Student: One aspartate stands out at this site, in a target loop that lies backbone to backbone with the antibody. The target is a carrier domain-containing protein from Micromonospora, and the binder is an antibody Fv.

The target sequence is: MPTRPELESMLTRLWSEKLNVTPIGVEDNFFALGGDSLLAADLLMDLYDRLGVEVDAAVLFLKPTIAELVDEVLAS

The starting design is: VH: QVQLVQSGAEVKKPGASVKVSCKAFGYTFRNFLIHWVRQAPGQGLEWVGWILTREGLTNYAQKFQGRVTMTRDTSISTAYMELSRLRSDDTAVYYCARAIVGVVALGIWGQGTMVTVSS VL: DIQMTQSPSSVSASVGDRVTIACRASESFIFGFNWYQQRPGKAPQLLIYALIILVSGVPSRFSGSGSGTDFTLTINSLQPEDFATYYCQQDDLFFFTFGGGTKLEIK

Structure prediction before any mutation:
Amino acid sequence: MPTRPELESMLTRLWSEKLNVTPIGVEDNFFALGGDSLLAADLLMDLYDRLGVEVDAAVLFLKPTIAELVDEVLAS
Amino acid sequence: QVQLVQSGAEVKKPGASVKVSCKAFGYTFRNFLIHWVRQAPGQGLEWVGWILTREGLTNYAQKFQGRVTMTRDTSISTAYMELSRLRSDDTAVYYCARAIVGVVALGIWGQGTMVTVSS
Amino acid sequence: DIQMTQSPSSVSASVGDRVTIACRASESFIFGFNWYQQRPGKAPQLLIYALIILVSGVPSRFSGSGSGTDFTLTINSLQPEDFATYYCQQDDLFFFTFGGGTKLEIK
């Protein structure tokens, strides 16, 4: 399992790639930056592919920041 | 094998309460919401609500506000739905369900629990 | 809240037919739209999600389409196992709404 800084770095890159936005802050809202359900699905599938962690897409809608998603991954 | 297994059929009188359980197998229970959907005999599907299993936050369809309570016990990977002040039109099969990975579409369903409310 | 109206409520068809089932939302939405199949005595099964994407193992004779408030499930070359009830569903961020269902019966 990656450390918090490693997860934040990885997710920052994923956010930036999916959204085509820089810079990305760990408190930025995925959907406010132009994310949608298709990009969320793609993001969560990449997370599963890299870490083997499955997270309900509804969790991302309810907790839409990198910091919150890192909390979910580390709590797994 | 990802699976949701529900408690057995219930027969209740009007005015009583019922509590249905839904035990999860084969995945990390606290990482997914549990939804509850009911179906009266010969009728369509009706969404009742969901519970966020990690924190216990709930969201109910307006029709059920004030009568439904959803809870969970993460130590045994089990969700519960309690419906109070039962009436005959609450007679239905009650399903628990979980989303597939990546979207909120409900791809994993329990076998259903028949709740019959009769006088 | 968004209401989902399915039509027809039932349809009789023969094996090999092309069947179209319609679903109309009471207002436009930008979240997911899904189709479920339910065989008698069984739990519903997810058939199509994100408007057009077939669940793994679902035959290619099934397809979804639509835009705005009007959505369609099409079954090409109907097979005996396709006789079931079909439900559309809107998955809003916080609420989920099913259509009333369309029962597909053998003629």

How should I read their interface?

Tutor: All structures and outcomes here are model predictions, with none coming from experiment. Numbering is sequential along each chain; binder residues carry VH or VL, and the rest are the target's. Your aspartate is Asp56, which meets CDR-H1. CDR-H2 faces Leu62, Lys63 and Glu72, CDR-H3 reaches Met45, Glu54, Ala57 and Ala58, and CDR-L3 rests on Phe61.

Student: What does the first candidate, VH V104T in CDR-H3, do?

Tutor: The predicted effect is neutral, so the start stays. Valine lies against Ala57 and Ala58, while threonine, similar in shape but more polar, keeps only Ala58, at no evident cost.

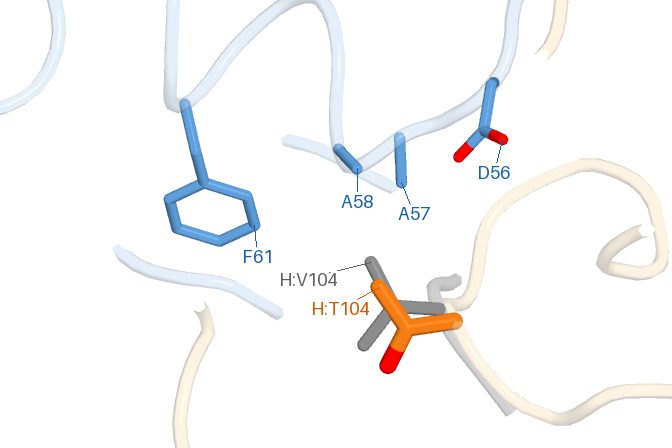
VH V104T is shown with the old side chain gray, the new one orange, and target Asp56, Ala57, Ala58 and Phe61 blue. In every panel, a dashed line is a polar contact in that particular model; the text follows the consensus of the predictions, so the two can differ.

Student: What about VH L33F in CDR-H1 with VH A99D in CDR-H3?

Tutor: Together they are predicted to impair binding severely. VH Leu33 originally contacts Asp56 and Ala58, and VH Ala99 grazes Asp56. This candidate cannot be placed reliably on the target. Repulsion between the two aspartates is plausible, but the pair cannot separate the edits.

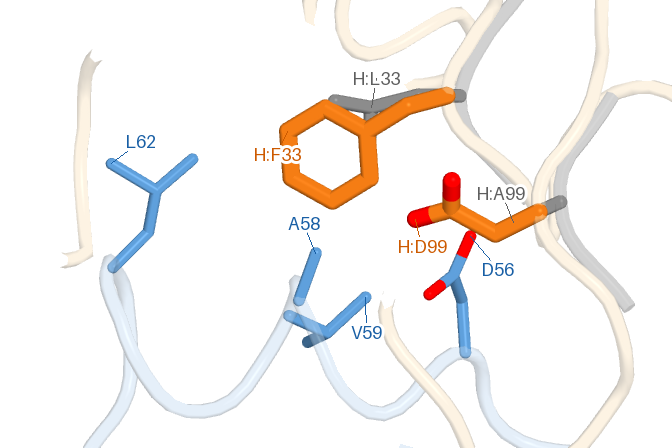
VH L33F and VH A99D appear beside target Asp56, Ala58, Val59 and Leu62.

Student: And the charge reversal VH E55R, in CDR-H2?

Tutor: Its predicted effect is strongly negative. Glutamate forms a salt bridge with Lys63, despite sitting near the acidic Glu72. There is no dependable structure with arginine, but it probably turns the attraction to Lys63 into repulsion.

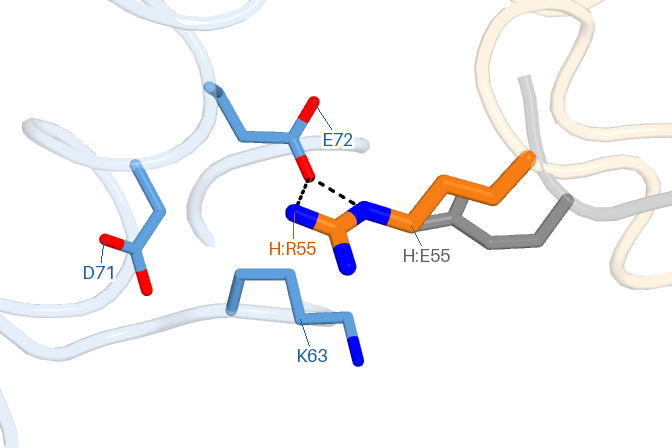
VH E55R is drawn with target Lys63, Asp71 and Glu72.

Student: How does VH G102Y in CDR-H3 fare?

Tutor: It is predicted to improve binding and becomes the best design so far. Glycine only brushes Ala41 and Ala57, whereas tyrosine spreads across Ala41, Leu44, Met45 and Tyr48. Covering this largely hydrophobic helix face probably outweighs VH Val101 losing its contact with Met45.

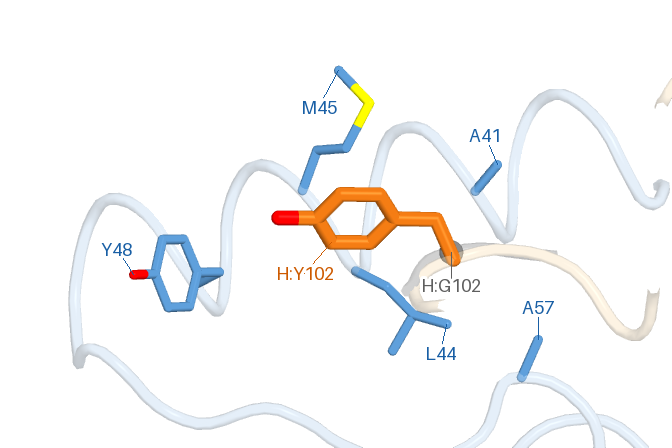
VH G102Y appears with target Ala41, Leu44, Met45, Tyr48 and Ala57.

Student: What happens next door, with VH V103L?

Tutor: The predicted effect is negative, so valine stays. Both side chains skim Ala41 and Ala57, and leucine adds only a faint touch on Asp56. These contacts don't explain the loss.

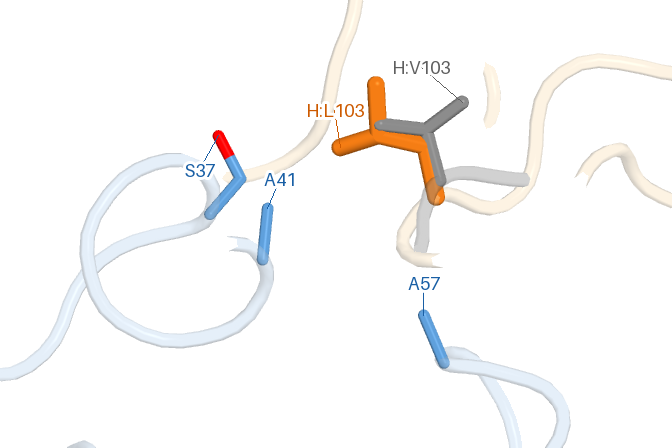
VH V103L is shown near target Ser37, Ala41 and Ala57.

Student: What about VH L52Y in CDR-H2?

Tutor: The predicted effect is positive, and it joins VH Tyr102 in the best design so far. Leucine hardly reaches Val59, Leu62 and Lys63. Tyrosine settles against Val59 and Glu72 and hydrogen-bonds to the latter, though VH Arg54 stops packing there. A ring tipped with a hydroxyl seems to suit this partly nonpolar, partly acidic patch.

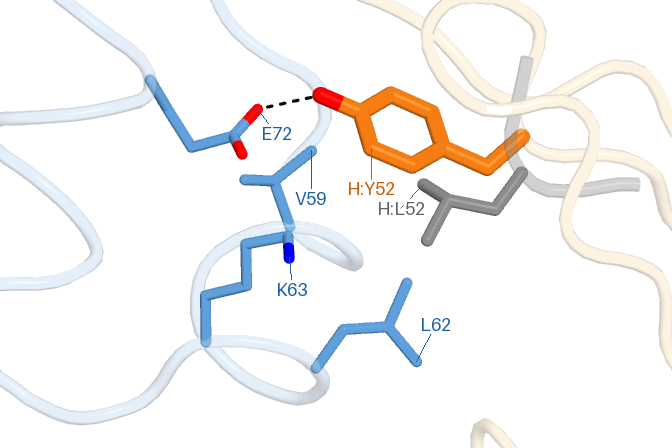
VH L52Y is drawn beside target Val59, Leu62, Lys63 and Glu72.

Student: Suppose VH N31V in CDR-H1 comes with VL F31K in CDR-L1?

Tutor: Predicted binding is about unchanged, and neither is kept. VH Val31 lies against Glu54 and Val55 but lacks the asparagine's hydrogen bonds to Glu54, Asp56 and Ser76. VL Lys31 gives up Phe61 and just grazes Ser37. Neighbouring CDR-H1 packing also thins, so the contacts leave the tolerance unexplained.

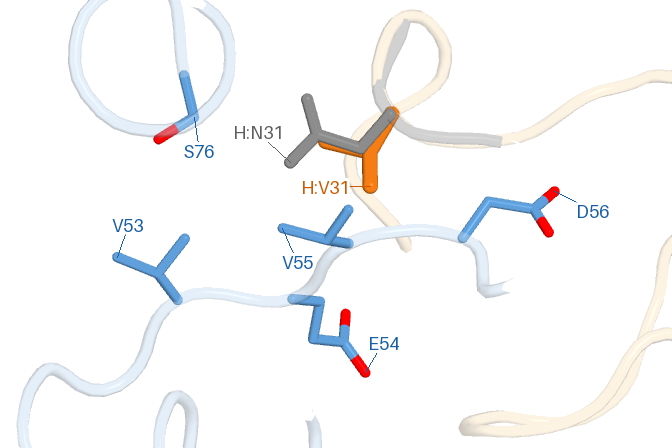
VH N31V appears with target Glu54, Val55, Asp56 and Ser76.

Student: What does VH L33F do alone?

Tutor: Its predicted effect is neutral, so leucine remains. Phenylalanine preserves the backbone hydrogen bond to Asp56 and the packing against Asp56 and Ala58. It adds Val59, while VH Trp50 loses Leu62. This points toward VH A99D as the trouble in the earlier pair, although the surrounding design now differs.

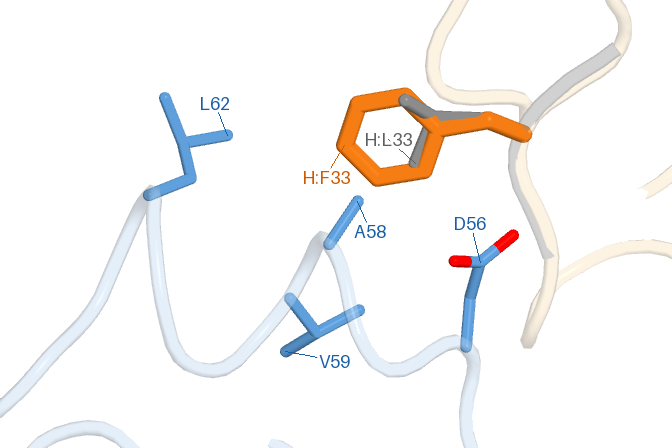
VH L33F is shown with target Asp56, Ala58, Val59 and Leu62.

Student: And the isomer of leucine, VH L33I?

Tutor: That edit is predicted to impair binding. The backbone hydrogen bond survives, but the packing against Asp56 and Ala58 goes. Isoleucine branches closer to the backbone than leucine or phenylalanine, which may put its bulk where it cannot cover them.

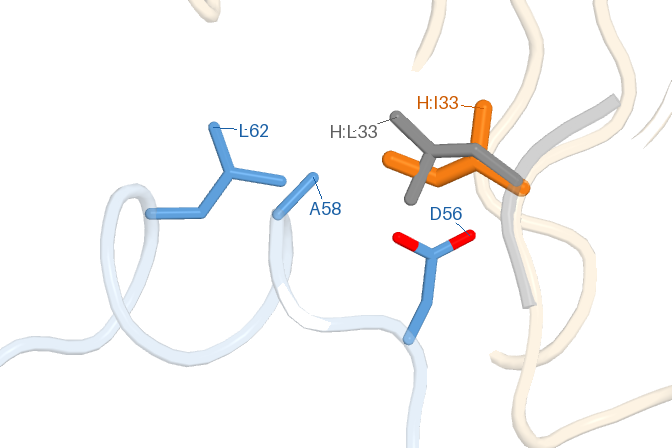
VH L33I is drawn near target Asp56, Ala58 and Leu62.

Student: How about VH Y102P with VL L93M in CDR-L3?

Tutor: Predicted binding stays about level, and neither edit carries forward. Proline retains Ala41 and Met45 but loses Leu44 and Tyr48. VL Leu93 by now contacts Ala58, Phe61 and Leu62, of which methionine keeps only Phe61. CDR-H2 contacts shift too, but nothing clearly explains why these losses cost so little.

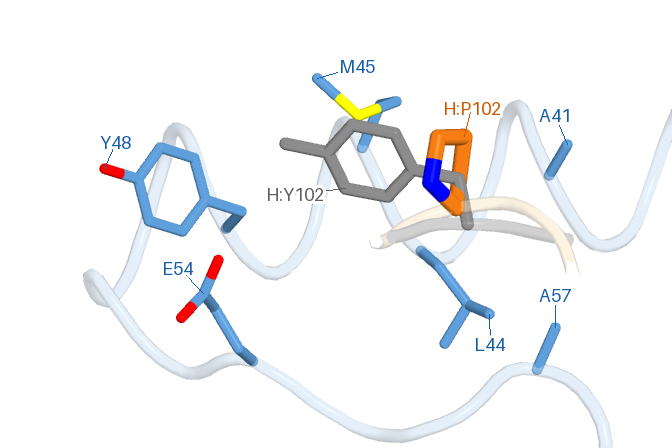
VH Y102P appears beside target Ala41, Leu44, Met45 and Tyr48.

Student: What follows from VH Y52H?

Tutor: The predicted effect is large and negative. Histidine loses tyrosine's packing against Val59 and Glu72 and its hydrogen bond, leaving only glancing contacts, and VH Leu33 stops packing against Asp56. Like the original leucine, the smaller ring appears too short for this patch.

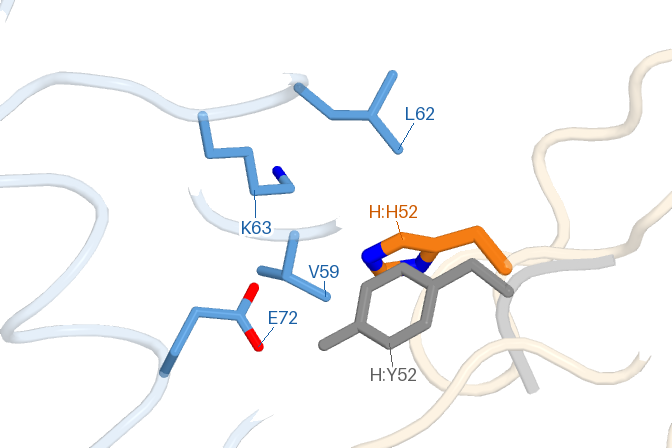
VH Y52H is shown with target Val59, Leu62, Lys63 and Glu72.

Student: And VH Y52K together with VH R54V?

Tutor: This candidate is predicted to impair binding greatly. Lysine makes a salt bridge with Glu72, but abandons Val59 and sits near the similarly charged Lys63. Valine loses the arginine's salt bridge to Glu72 and its contact with Ala75. Either edit, or both, could be responsible.

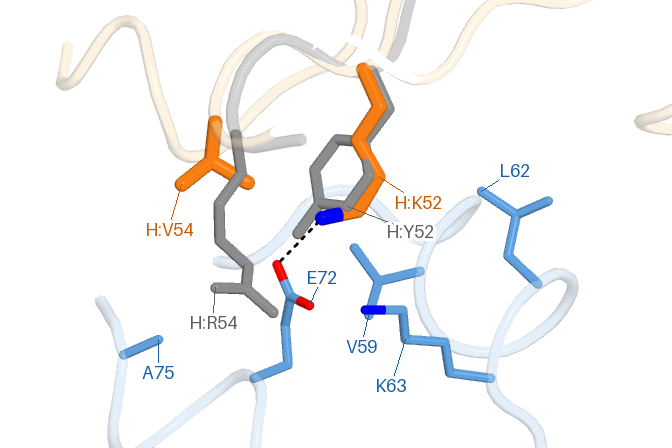
VH Y52K and VH R54V appear with target Val59, Lys63, Glu72 and Ala75.

Student: What does VL I30P do in CDR-L1?

Tutor: Little changes in predicted binding, so isoleucine stays. It only brushes Ser37, and proline makes no lasting contact with the target. There is probably little to lose at this edge of the interface.

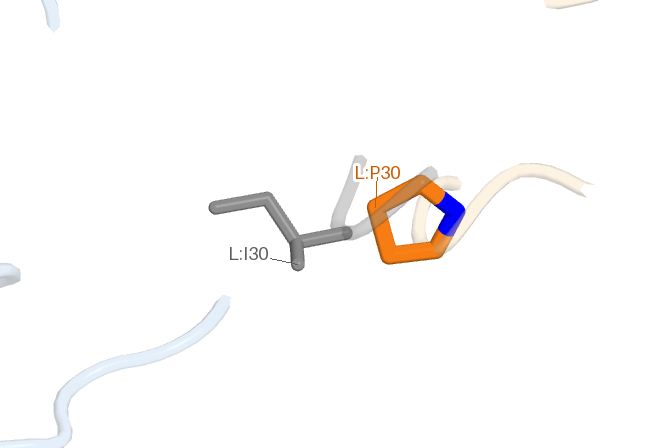
VL I30P is shown with no target residue close enough to draw.

Student: What about VH F32Y in CDR-H1 with VL L93I?

Tutor: The pair is predicted to improve binding, and both enter the best design so far. VH Tyr32 keeps the ring's contacts with Glu54, Val55 and Asp56 and adds a hydrogen bond to Glu54. VL Ile93 covers Ala58, Phe61 and Leu62, as leucine does. The new bond is a plausible cause, but neither edit is tested alone.

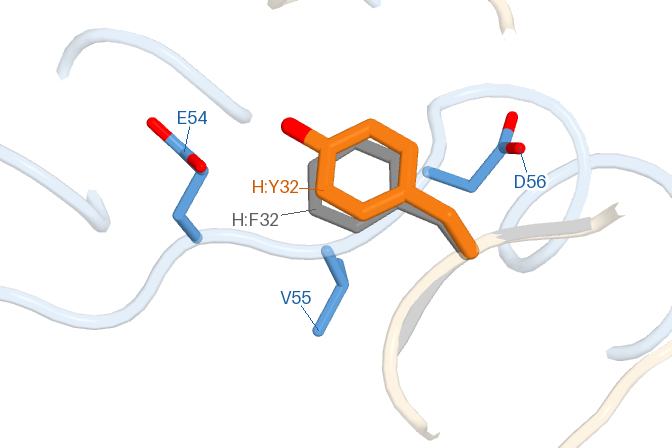
VH F32Y is drawn beside target Glu54, Val55 and Asp56.

Student: How does VL F31N compare?

Tutor: The predicted effect is neutral, and it isn't adopted. Asparagine loses the ring's contact with Phe61 and finds no steady replacement, while VH Tyr32 loses Val55. Along with the earlier lysine, this suggests the ring at VL position 31 is dispensable.

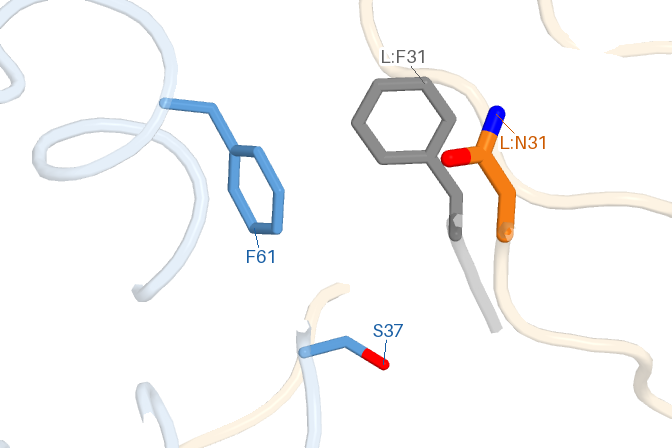
VL F31N appears near target Ser37 and Phe61.

Student: And VH L33W?

Tutor: Tryptophan is predicted to impair binding sharply. It keeps leucine's contacts and adds Val59 and Leu62, but VH Arg30 and VH Asn31 lose hydrogen bonds to the backbones of Ser76 and Glu54, respectively. VH Asn31 also comes away from Val55. The bulky ring may displace CDR-H1, gaining contacts at its neighbours' expense.

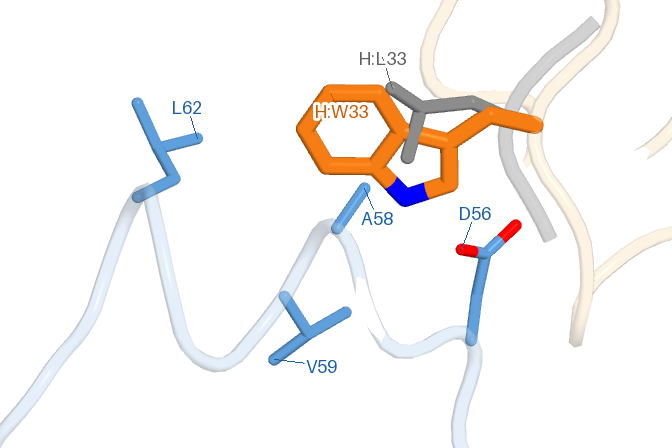
VH L33W is shown beside target Asp56, Ala58, Val59 and Leu62.

Student: What happens with VH Y102I?

Tutor: Here the predicted effect is strongly negative. Isoleucine still meets Ala41, Leu44 and Met45 but misses Tyr48, and VH Asn31 loses Val55. Yet the proline candidate also misses Tyr48 and holds level, albeit with a second edit, so that contact alone doesn't explain the drop.

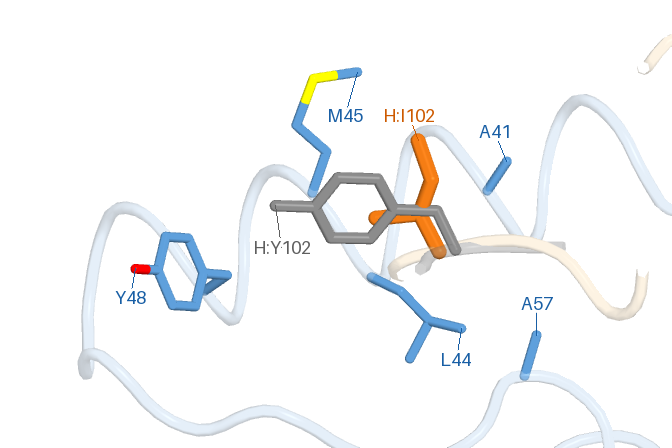
VH Y102I is drawn with target Ala41, Leu44, Met45 and Tyr48.

Student: What about VH R54Y with VH Y102F?

Tutor: They are predicted to impair binding, and neither is kept. VH Phe102 covers the same helix residues as tyrosine. VH Tyr54 retains Ala75 but forfeits the salt bridge to Glu72, and VH Arg30 loses its bond to Ser76. The lost charge pair is a likely cause, though the missing hydroxyl at VH position 102 may contribute.

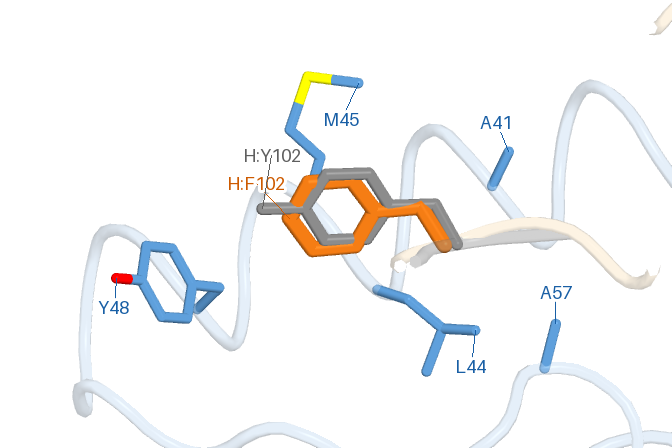
VH Y102F appears with target Ala41, Leu44, Met45 and Tyr48.

Student: Which design comes out best overall?

Tutor: The one carrying VH F32Y, VH L52Y, VH G102Y and VL L93I. Together these edits are predicted to improve binding greatly over the start, with a confidently modelled interface.

Its sequence is: VH: QVQLVQSGAEVKKPGASVKVSCKAFGYTFRNYLIHWVRQAPGQGLEWVGWIYTREGLTNYAQKFQGRVTMTRDTSISTAYMELSRLRSDDTAVYYCARAIVYVVALGIWGQGTMVTVSS VL: DIQMTQSPSSVSASVGDRVTIACRASESFIFGFNWYQQRPGKAPQLLIYALIILVSGVPSRFSGSGSGTDFTLTINSLQPEDFATYYCQQDDIFFFTFGGGTKLEIK

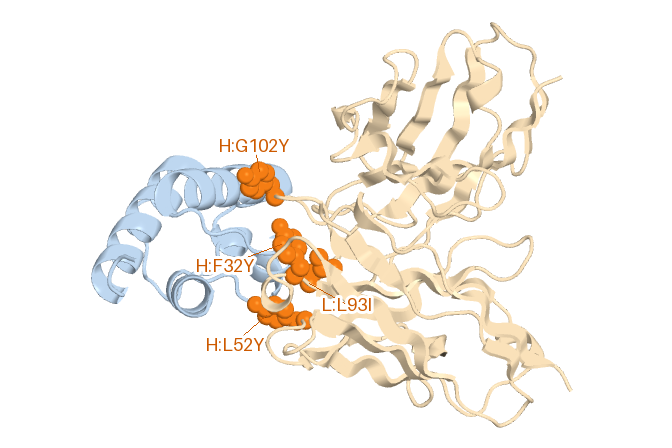
The whole final complex shows the target in pale blue, the binder in pale orange, and side chains that differ from the start as orange spheres.

Student: So what does this target want from a binder?

Tutor: The predictions favor CDR-H1 lying closely along Glu54 to Asp56, with backbone hydrogen bonds from VH Asn31 and VH Leu33, and VH Tyr32 bonding to Glu54. VH position 33 takes leucine or phenylalanine. Around Lys63 and Glu72, they favor the reach and hydroxyl of VH Tyr52, with VH Glu55 and VH Arg54 supplying complementary charges. On the hydrophobic surfaces, they favor VH Tyr102 across the helix from Ala41 to Tyr48, and nonpolar side chains such as VH Trp50, VL Ile93 and VL Phe94 around Phe61 and Leu62.

They argue against isoleucine or tryptophan at VH 33, histidine at VH 52, arginine at VH 55, isoleucine at VH 102 and leucine at VH 103. Paired edits also suggest, less firmly, avoiding an acid near Asp56, lysine at VH 52, and removal of the charge that VH Arg54 offers Glu72.